# Fitting a minibinder to a tautomerase strand and helix

A phenylalanine on one of the target's helices sat where the starting binder's strand and helix came together, touching both. The target was a tautomerase family protein from Alphaproteobacteria, and the binder was an 82-residue miniprotein. Every structure and binding verdict here came from computation rather than experiment.

Target sequence: MFIKETPCLSYHGACDQQSIVVNLSAIESIGYSMPLIDIHVMEAVFSDEEKAQIISETAKAFGKVTGKALQDMTTVRVHEVKSGHWGGADNLWTTQRALELKRGE

Starting binder: DIERFTVIAELINPDGDPLLLIIVTFQFPRSRRRDERRRRIRRIVRAIVEVLVSIATLIPPGGIKVRIRPPDGKYIDIRIDD

Here is the predicted structure of the unmutated complex.
């Protein structure tokens, strides 16, 4: 990424070559190292505010270990699973059950 | 030449009921060195643990544990301390 067209056009006359040289490490990071974090929670357990906090805290915690450059390229998505659409062979998990766990019950 | 890593992590109670599932996919240029690849995987697993610790502050404590499946590995149970 570079600033607007003017610096590209006026910098060296061969904008594409100079942009490629300046951005080689960034291109390698963007093309091959973009983390994607998908988080699944039961529907209606976390509020919209809590989900936004989960996204932000996830990206920040990840960046504390992997570095600021990866943090800035990290995408976090929160997905909700409908109540009763998550479970094992002998039971189905529900929003009510997850709320009990979240409240410490 | 690209390697794809997937790590699955769950925040679960003592009975095995999940509150949160995390799936992390990374794409990296394939490492020529075995020790470099091992260090990369270790860093990714550590990052996932930090994520789960951060998220655990939104949930009252009480017997919650983390179960992680690293790339090419078996599930590992990790107790969240403090």
């Amino acid at each position: 990424m570079f600033i607007k067209e003017t610096p590209c056009l006026s910098y060296h006359g061969a904008c594409d070559q100079q942009s490629i040289v300046v951005n080689l490490s960034a291109i390698e990071s963007i093309g091959y190292s973009m983390p994607l974090i998908d988080i699944h929670v039961m529907e209606a357990v976390f509020s919209d505010e809590e989900k936004a906090q989960i996204i932000s805290e996830t990206a920040k915690a990840f960046g504390k270990v992997t570095g600021k450059a990866l943090q800035d390229m990290t995408t976090v998505r929160v997905h909700e699973v409908k109540s009763g659409h998550w479970g094992g062979a002998d039971n189905l998990w529900t929003t009510q059950r997850a709320l009990e766990l979240k409240r410490g019950e | 030449d690209i390697e794809r890593f997937t790590v699955i992590a769950e925040l679960i109670n003592p009975d095995g009921d999940p509150l949160l599932l995390i799936i992390v996919t990374f794409q990296f240029p394939r490492s020529r060195r075995r020790d470099e690849r091992r260090r990369r995987i270790r860093r990714i697993v550590r990052a996932i643990v930090e994520v789960l610790v951060s998220i655990a502050t939104l949930i009252p404590p009480g017997g919650i544990k983390v179960r992680i499946r690293p790339p090419d590995g078996k599930y590992i149970d990790i107790r969240i301390d403090d």

That phenylalanine was target Phe62. Nearby, the binder's second strand formed backbone hydrogen bonds with target Leu36, Asp38 and His40. Each mutant carried replacements in the template, meaning the best binder so far, and only a mutant that came out ahead became the next template.

## The helix face and the paired strand

The first mutant combined alanine 47 to leucine with glutamate 50 to isoleucine in the binder's helix. Ala47 had touched target Phe62 and Val65, and Glu50 target Ala61 and Val65. Predicted binding was weaker. Leu47 additionally reached target Thr66, while Ile50 lost Val65 and the binder shifted. Extra bulk may have displaced the helix, though neither replacement was tested alone.

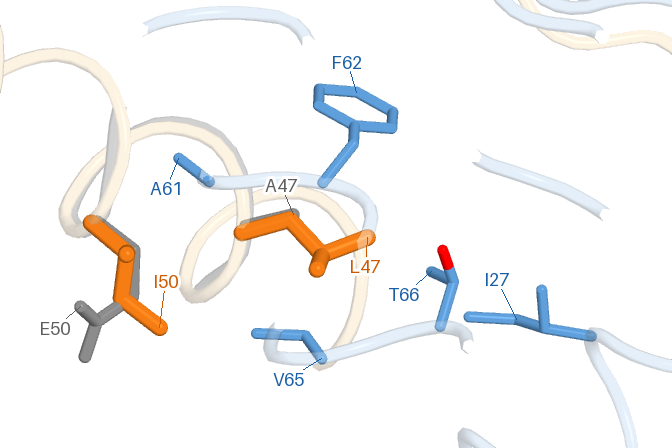
Alanine 47 to leucine and glutamate 50 to isoleucine, with old side chains gray, new ones orange, and target residues including Ala61, Phe62 and Val65 blue. Throughout, dashed lines are the polar contacts of just the one model drawn; some don't hold up in repeat predictions, and the text doesn't count them.

Isoleucine 22 to asparagine altered a strand residue that had rested against target Ile39. The prediction was essentially unchanged. Asn22 only grazed target Ile39 and His40, and the binder adopted a different orientation. The contacts did not explain why this cost so little.

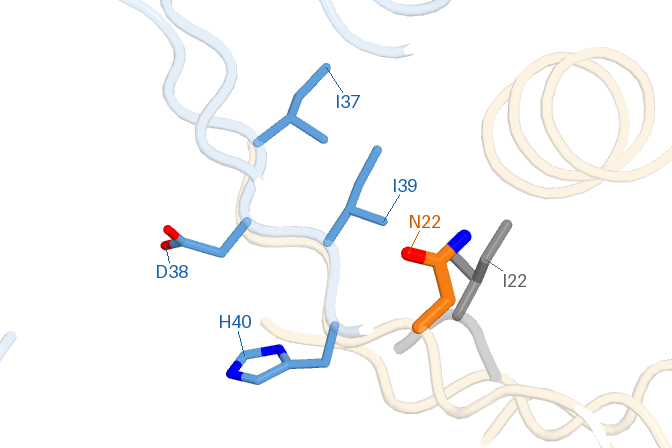
Isoleucine 22 to asparagine, beside target Ile37 through His40.

Farther along the strand, glutamine 27 to glutamate changed a residue whose backbone had hydrogen-bonded to that of target Ser33. This mutant came out about level in the prediction. The binder moved and Glu27 merely brushed target Tyr32 and Ser33, suggesting some tolerance at this end of the pairing.

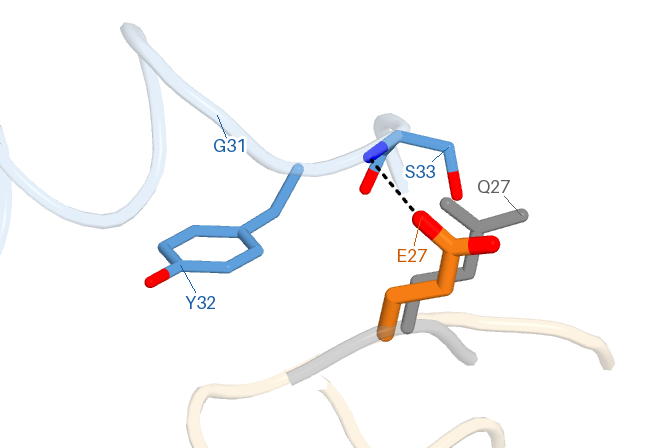
Glutamine 27 to glutamate, with target Gly31, Tyr32 and Ser33.

Proline 29 to serine removed a ring that had leaned on target Tyr32. Predicted binding stayed much the same. Ser29 scarcely reached target Gly31, but binder Ile23 gained contact with target His40, perhaps compensating.

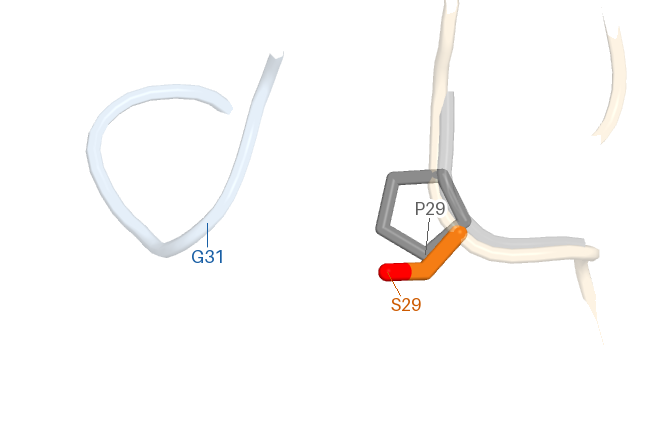
Proline 29 to serine, near target Gly31.

Leucine 19 to glutamate and leucine 20 to asparagine came together where a loop entered the strand. Leu19 had touched target Leu101, and Leu20 target Ile39 and Val41. The predicted loss was large. The binder could no longer be placed reliably, so its contacts were unknown. Burying polar groups against hydrocarbon sacrifices their bonds to water, a plausible penalty for this pair.

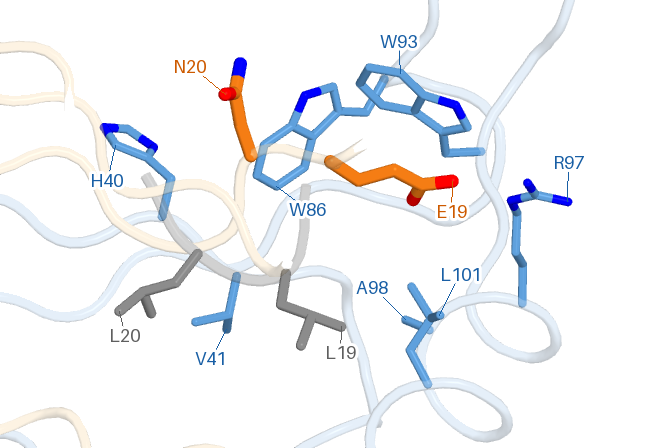
Leucine 19 to glutamate and leucine 20 to asparagine, overlaid on the earlier pose near target Val41, Trp86 and Leu101.

## Around target Phe46 and Phe62

Isoleucine 59 to tyrosine changed a loop residue just beyond the binder's helix, previously in faint contact with target Leu101. The modelled interaction got stronger, and Tyr59 entered the template. With the binder repositioned, the ring lay against target Phe46 and Lys102, probably covering surface that isoleucine could not reach.

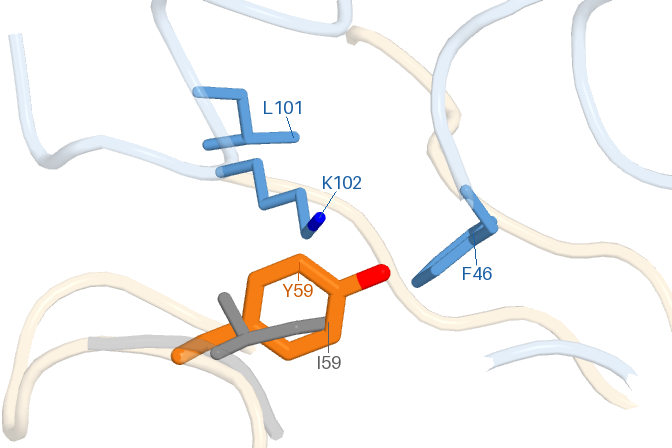
Isoleucine 59 to tyrosine, among target Phe46, Leu101 and Lys102.

Leucine 20 to tyrosine revisited the strand position facing target Ile39 and Val41. It came out behind in the prediction. Tyr20 kept those partners and added target Phe46, while the binder shifted and its Glu50 met target Lys64. The added contacts did not explain the loss, although the larger ring may have fitted awkwardly.

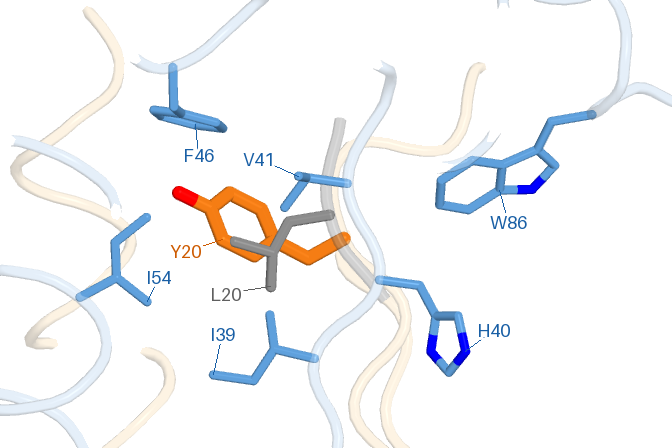
Leucine 20 to tyrosine, with target Ile39, Val41 and Phe46.

In mid-strand, valine 24 to arginine replaced a side chain nestled against target Ile37 and Phe62. Predicted binding was far weaker. No dependable arrangement of the complex emerged, probably because a long, charged side chain suited this nonpolar spot poorly.

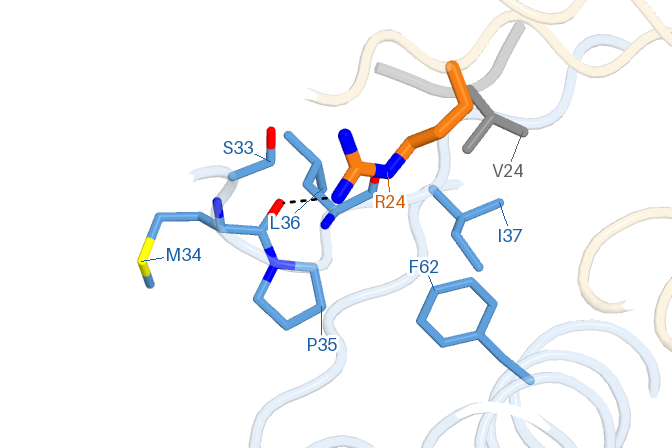
Valine 24 to arginine, near target Pro35, Ile37 and Phe62.

Phenylalanine 26 to arginine exchanged a strand residue that had contacted target Pro35 and Phe62. The result was a predicted gain, and Arg26 was carried forward. In the shifted complex it retained Pro35 and hydrogen-bonded to target Ser33. Here arginine's hydrocarbon stem could apparently provide packing while its tip found a polar partner.

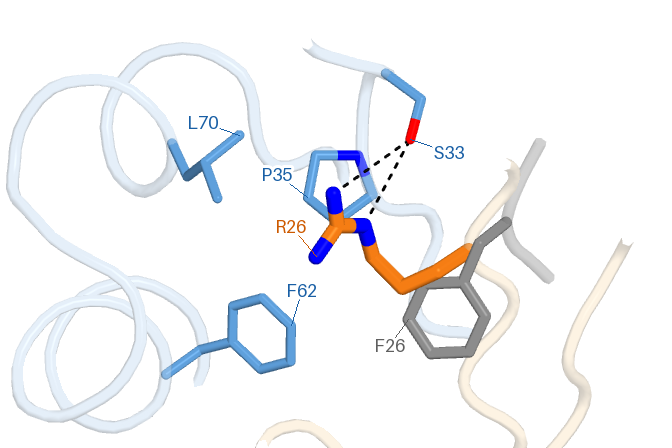
Phenylalanine 26 to arginine, with target Ser33, Pro35 and Phe62.

Isoleucine 23 to valine was then paired with arginine 26 to serine. Ile23 had bonded through its backbone to target Asp38, while Arg26 had engaged target Ser33 and Pro35. The modelled interaction got weaker. Val23 preserved the backbone bond despite a shift, but Ser26 lost the Ser33 bond and hardly reached Pro35. Shortening residue 26 seemed the likelier cause, though it was not isolated.

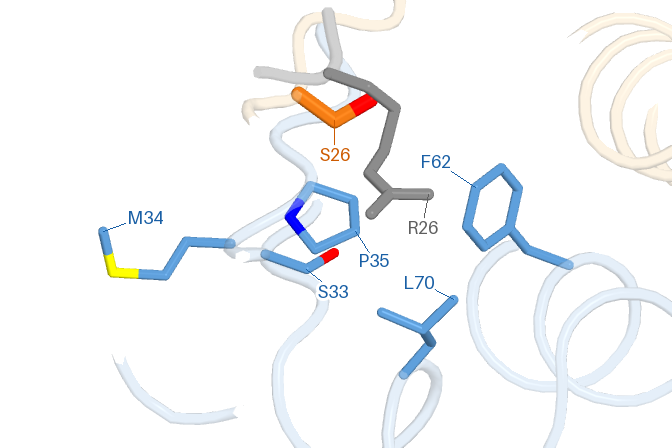
Arginine 26 to serine, beside target Ser33, Met34 and Pro35.

## The tryptophan patch and the interface rim

The next mutant joined aspartate 17 to proline, in a loop, with valine 53 to lysine, in the helix. Asp17 had touched target Trp93 and formed a salt bridge with target Arg97; Val53 had no consistent partner. Predicted binding was stronger, and both replacements were kept.

Pro17 lay against target Trp86 and Trp93, while Lys53 made no lasting contact. As the binder resettled, its Leu20 and Leu58 met target Phe46, and its Ile55 met target Ile54. Proline rings often sit well on aromatic faces, which may have helped, but a contribution from Lys53 could not be excluded.

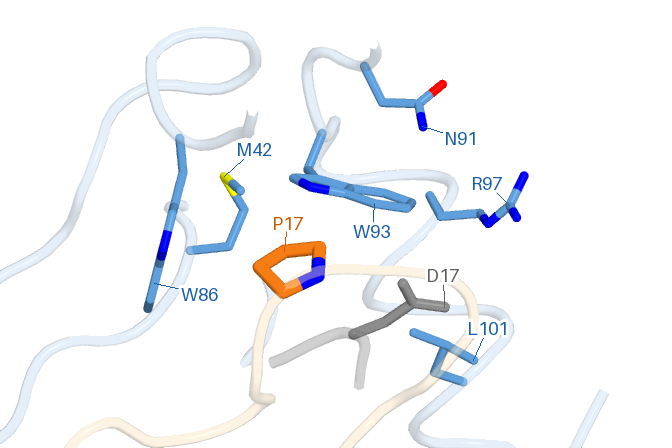
Aspartate 17 to proline, near target Trp86, Trp93 and Arg97.

Leucine 20 to proline accompanied leucine 58 to arginine. Leu20 had contacted target Ile39, Val41 and Phe46, and helical Leu58 target Phe46, Glu50, Gln53 and Ile54. This mutant fell far behind in the prediction. Pro20 instead met target Trp86 and Trp93, while Arg58 formed a salt bridge with target Glu50 and touched target Lys102. The binder shifted, and its Ile2 left target Tyr32. Proline restricts the backbone and lacks an amide hydrogen, so it may have distorted the strand.

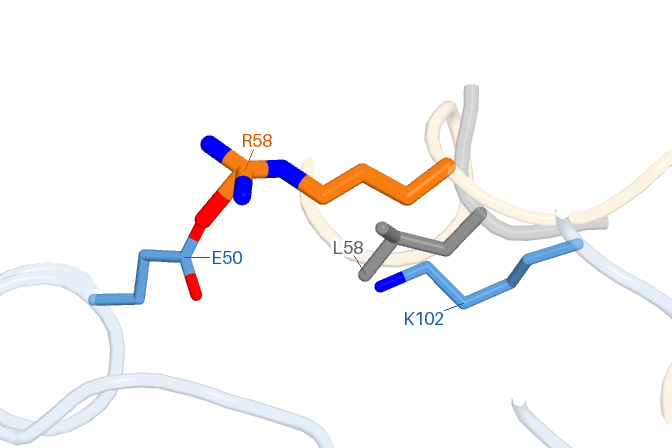
Leucine 58 to arginine, with target Glu50 and Lys102.

Arginine 26 to tyrosine changed a residue whose steady partner in this template was target Pro35. A large predicted loss followed. Tyr26 kept Pro35 and added target Leu70, but binder Leu20 and Ile55 lost target Phe46 and Ile54, respectively. Together with the earlier phenylalanine, this suggested that a flexible, charged side chain fitted here better than an aromatic ring.

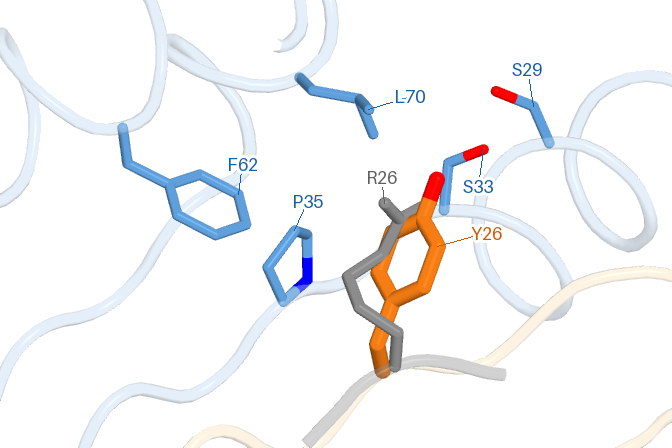
Arginine 26 to tyrosine, among target Pro35, Phe62 and Leu70.

Serine 54 to valine, leucine 58 to arginine and arginine 79 to threonine arrived together. In the helix, Ser54 had skimmed target Glu57, Thr58 and Ala61, and Leu58 had touched target Phe46, Glu50, Gln53 and Ile54. Arg79, on another strand, had no regular target partner. The mutant came out ahead in the prediction and became the template.

Val54 rested on target Glu57, and Thr79 remained unengaged. Arg58 kept target Phe46, formed a salt bridge with Glu57 and made a backbone hydrogen bond to target Lys102. Binder Asn13, Asp15 and Leu19 gained target Trp93, although the helix gave up some contacts elsewhere. Charge pairing plausibly helped, but no replacement could take sole credit. Arg58's presence here also pointed toward Pro20 as the earlier liability.

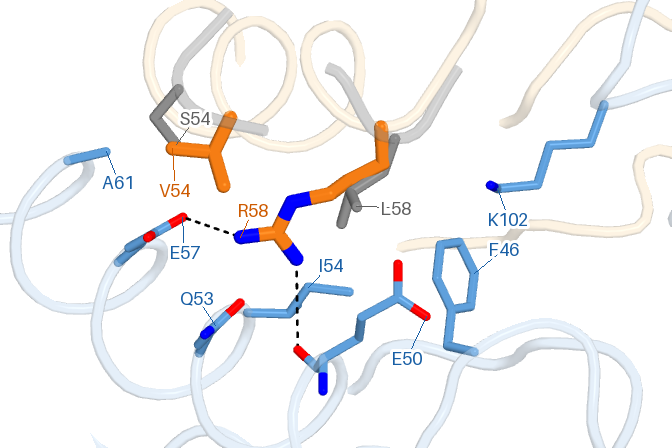
Leucine 58 to arginine and serine 54 to valine, with target Phe46, Glu57 and Lys102.

## The central packing and the strand edge

Valine 24 to isoleucine added a carbon to the side chain touching target Ile37 and Phe62. Predicted binding held about steady, so valine stayed. Ile24 kept both partners, apparently a tolerable fit. Binder Glu50 regained target Val65, while binder Arg26 and Tyr59 lost target Phe62 and Phe46, respectively.

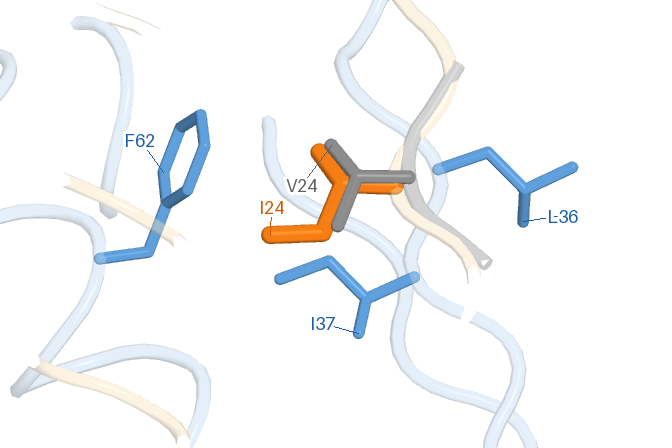
Valine 24 to isoleucine, beside target Leu36, Ile37 and Phe62.

Isoleucine 44 to phenylalanine altered a helix position with no persistent target contact. The modelled interaction got much weaker. Phe44 reached target Phe62, and binder Arg26 and Arg43 gained contacts nearby, but binder Asp15, Leu19 and Leu20 lost target Trp93, Ala98 and Phe46, respectively. Bulk at one end of the interface may have loosened the other.

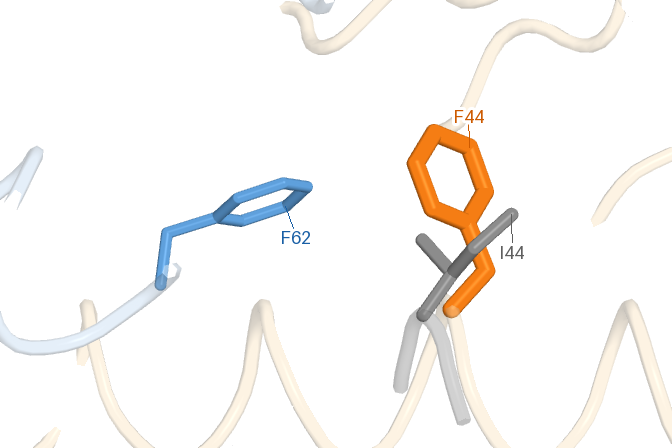
Isoleucine 44 to phenylalanine, with target Phe62.

Threonine 25 to alanine trimmed a residue whose backbone had paired with target Leu36. Predicted binding weakened. That hydrogen bond disappeared, the binder shifted, and its loop lost contacts with target Trp86 and Trp93. Threonine branches close to the backbone and favors strands, so it may have steadied the pairing.

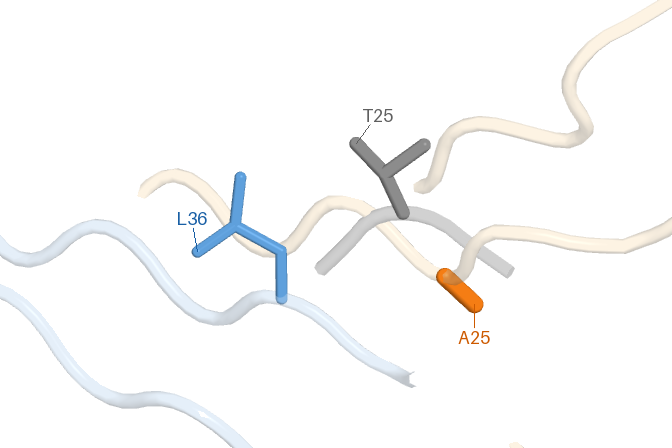
Threonine 25 to alanine, opposite target Leu36.

Leucine 21 to threonine, valine 24 to leucine and glutamine 27 to threonine were combined along the strand. Leu21 had touched target His40 and Trp86, Val24 target Ile37 and Phe62, and Gln27 target Ser33 and the backbone of Tyr32. The combination brought a predicted loss. Thr21 kept only its backbone bond to His40, Leu24 retained its partners, and Thr27 bonded to Ser33's backbone instead of Tyr32's. Lost packing at position 21 offered one explanation, though the effects could not be separated.

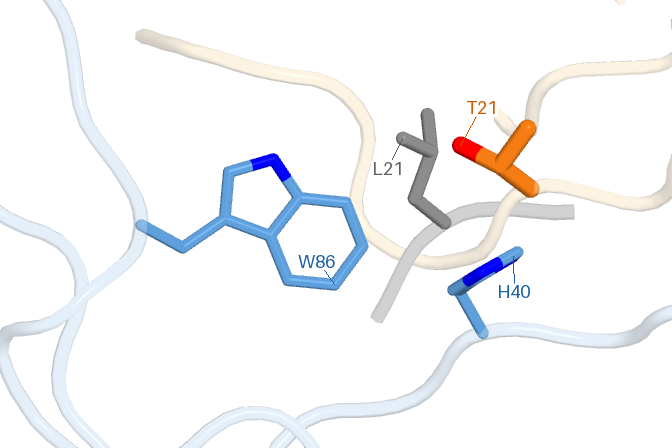
Leucine 21 to threonine, with target His40 and Trp86.

## The whole interface

The best design, far ahead of the start in the prediction, carried Pro17, Arg26, Lys53, Val54, Arg58, Tyr59 and Thr79, and its interface was modelled with confidence.

Final binder: DIERFTVIAELINPDGPPLLLIIVTRQFPRSRRRDERRRRIRRIVRAIVEVLKVIATRYPPGGIKVRIRPPDGKYIDITIDD

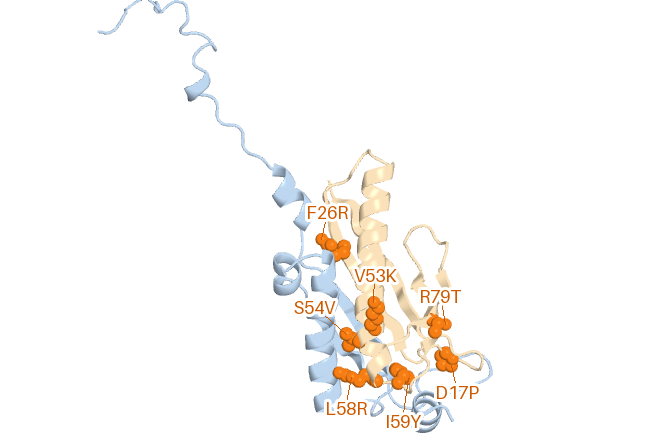
The final complex, with the target pale blue, the binder pale orange and side chains that differ from the start as orange spheres.

The predictions favored a binder strand paired with target Leu36, Asp38 and His40, with leucines at binder positions 20 and 21, valine or isoleucine at 24, and threonine at 25. At 26 they preferred arginine, able to combine packing with hydrogen bonding, and at 59 a tyrosine reaching target Phe46 and Lys102. With less certainty, because they arrived in combinations, they favored binder Pro17 against the target's tryptophans and binder Val54 and Arg58 beside target Glu57.

The predictions disfavored arginine at binder position 24, alanine at 25 and aromatic rings at 20, 26 or 44. Combined replacements also cautioned against polar residues at 19 and 20, proline at 20, and larger hydrophobic groups at 47 and 50. Around target Phe62, the modelled interface generally did better with compact nonpolar side chains, leaving charged groups where they could reach polar partners.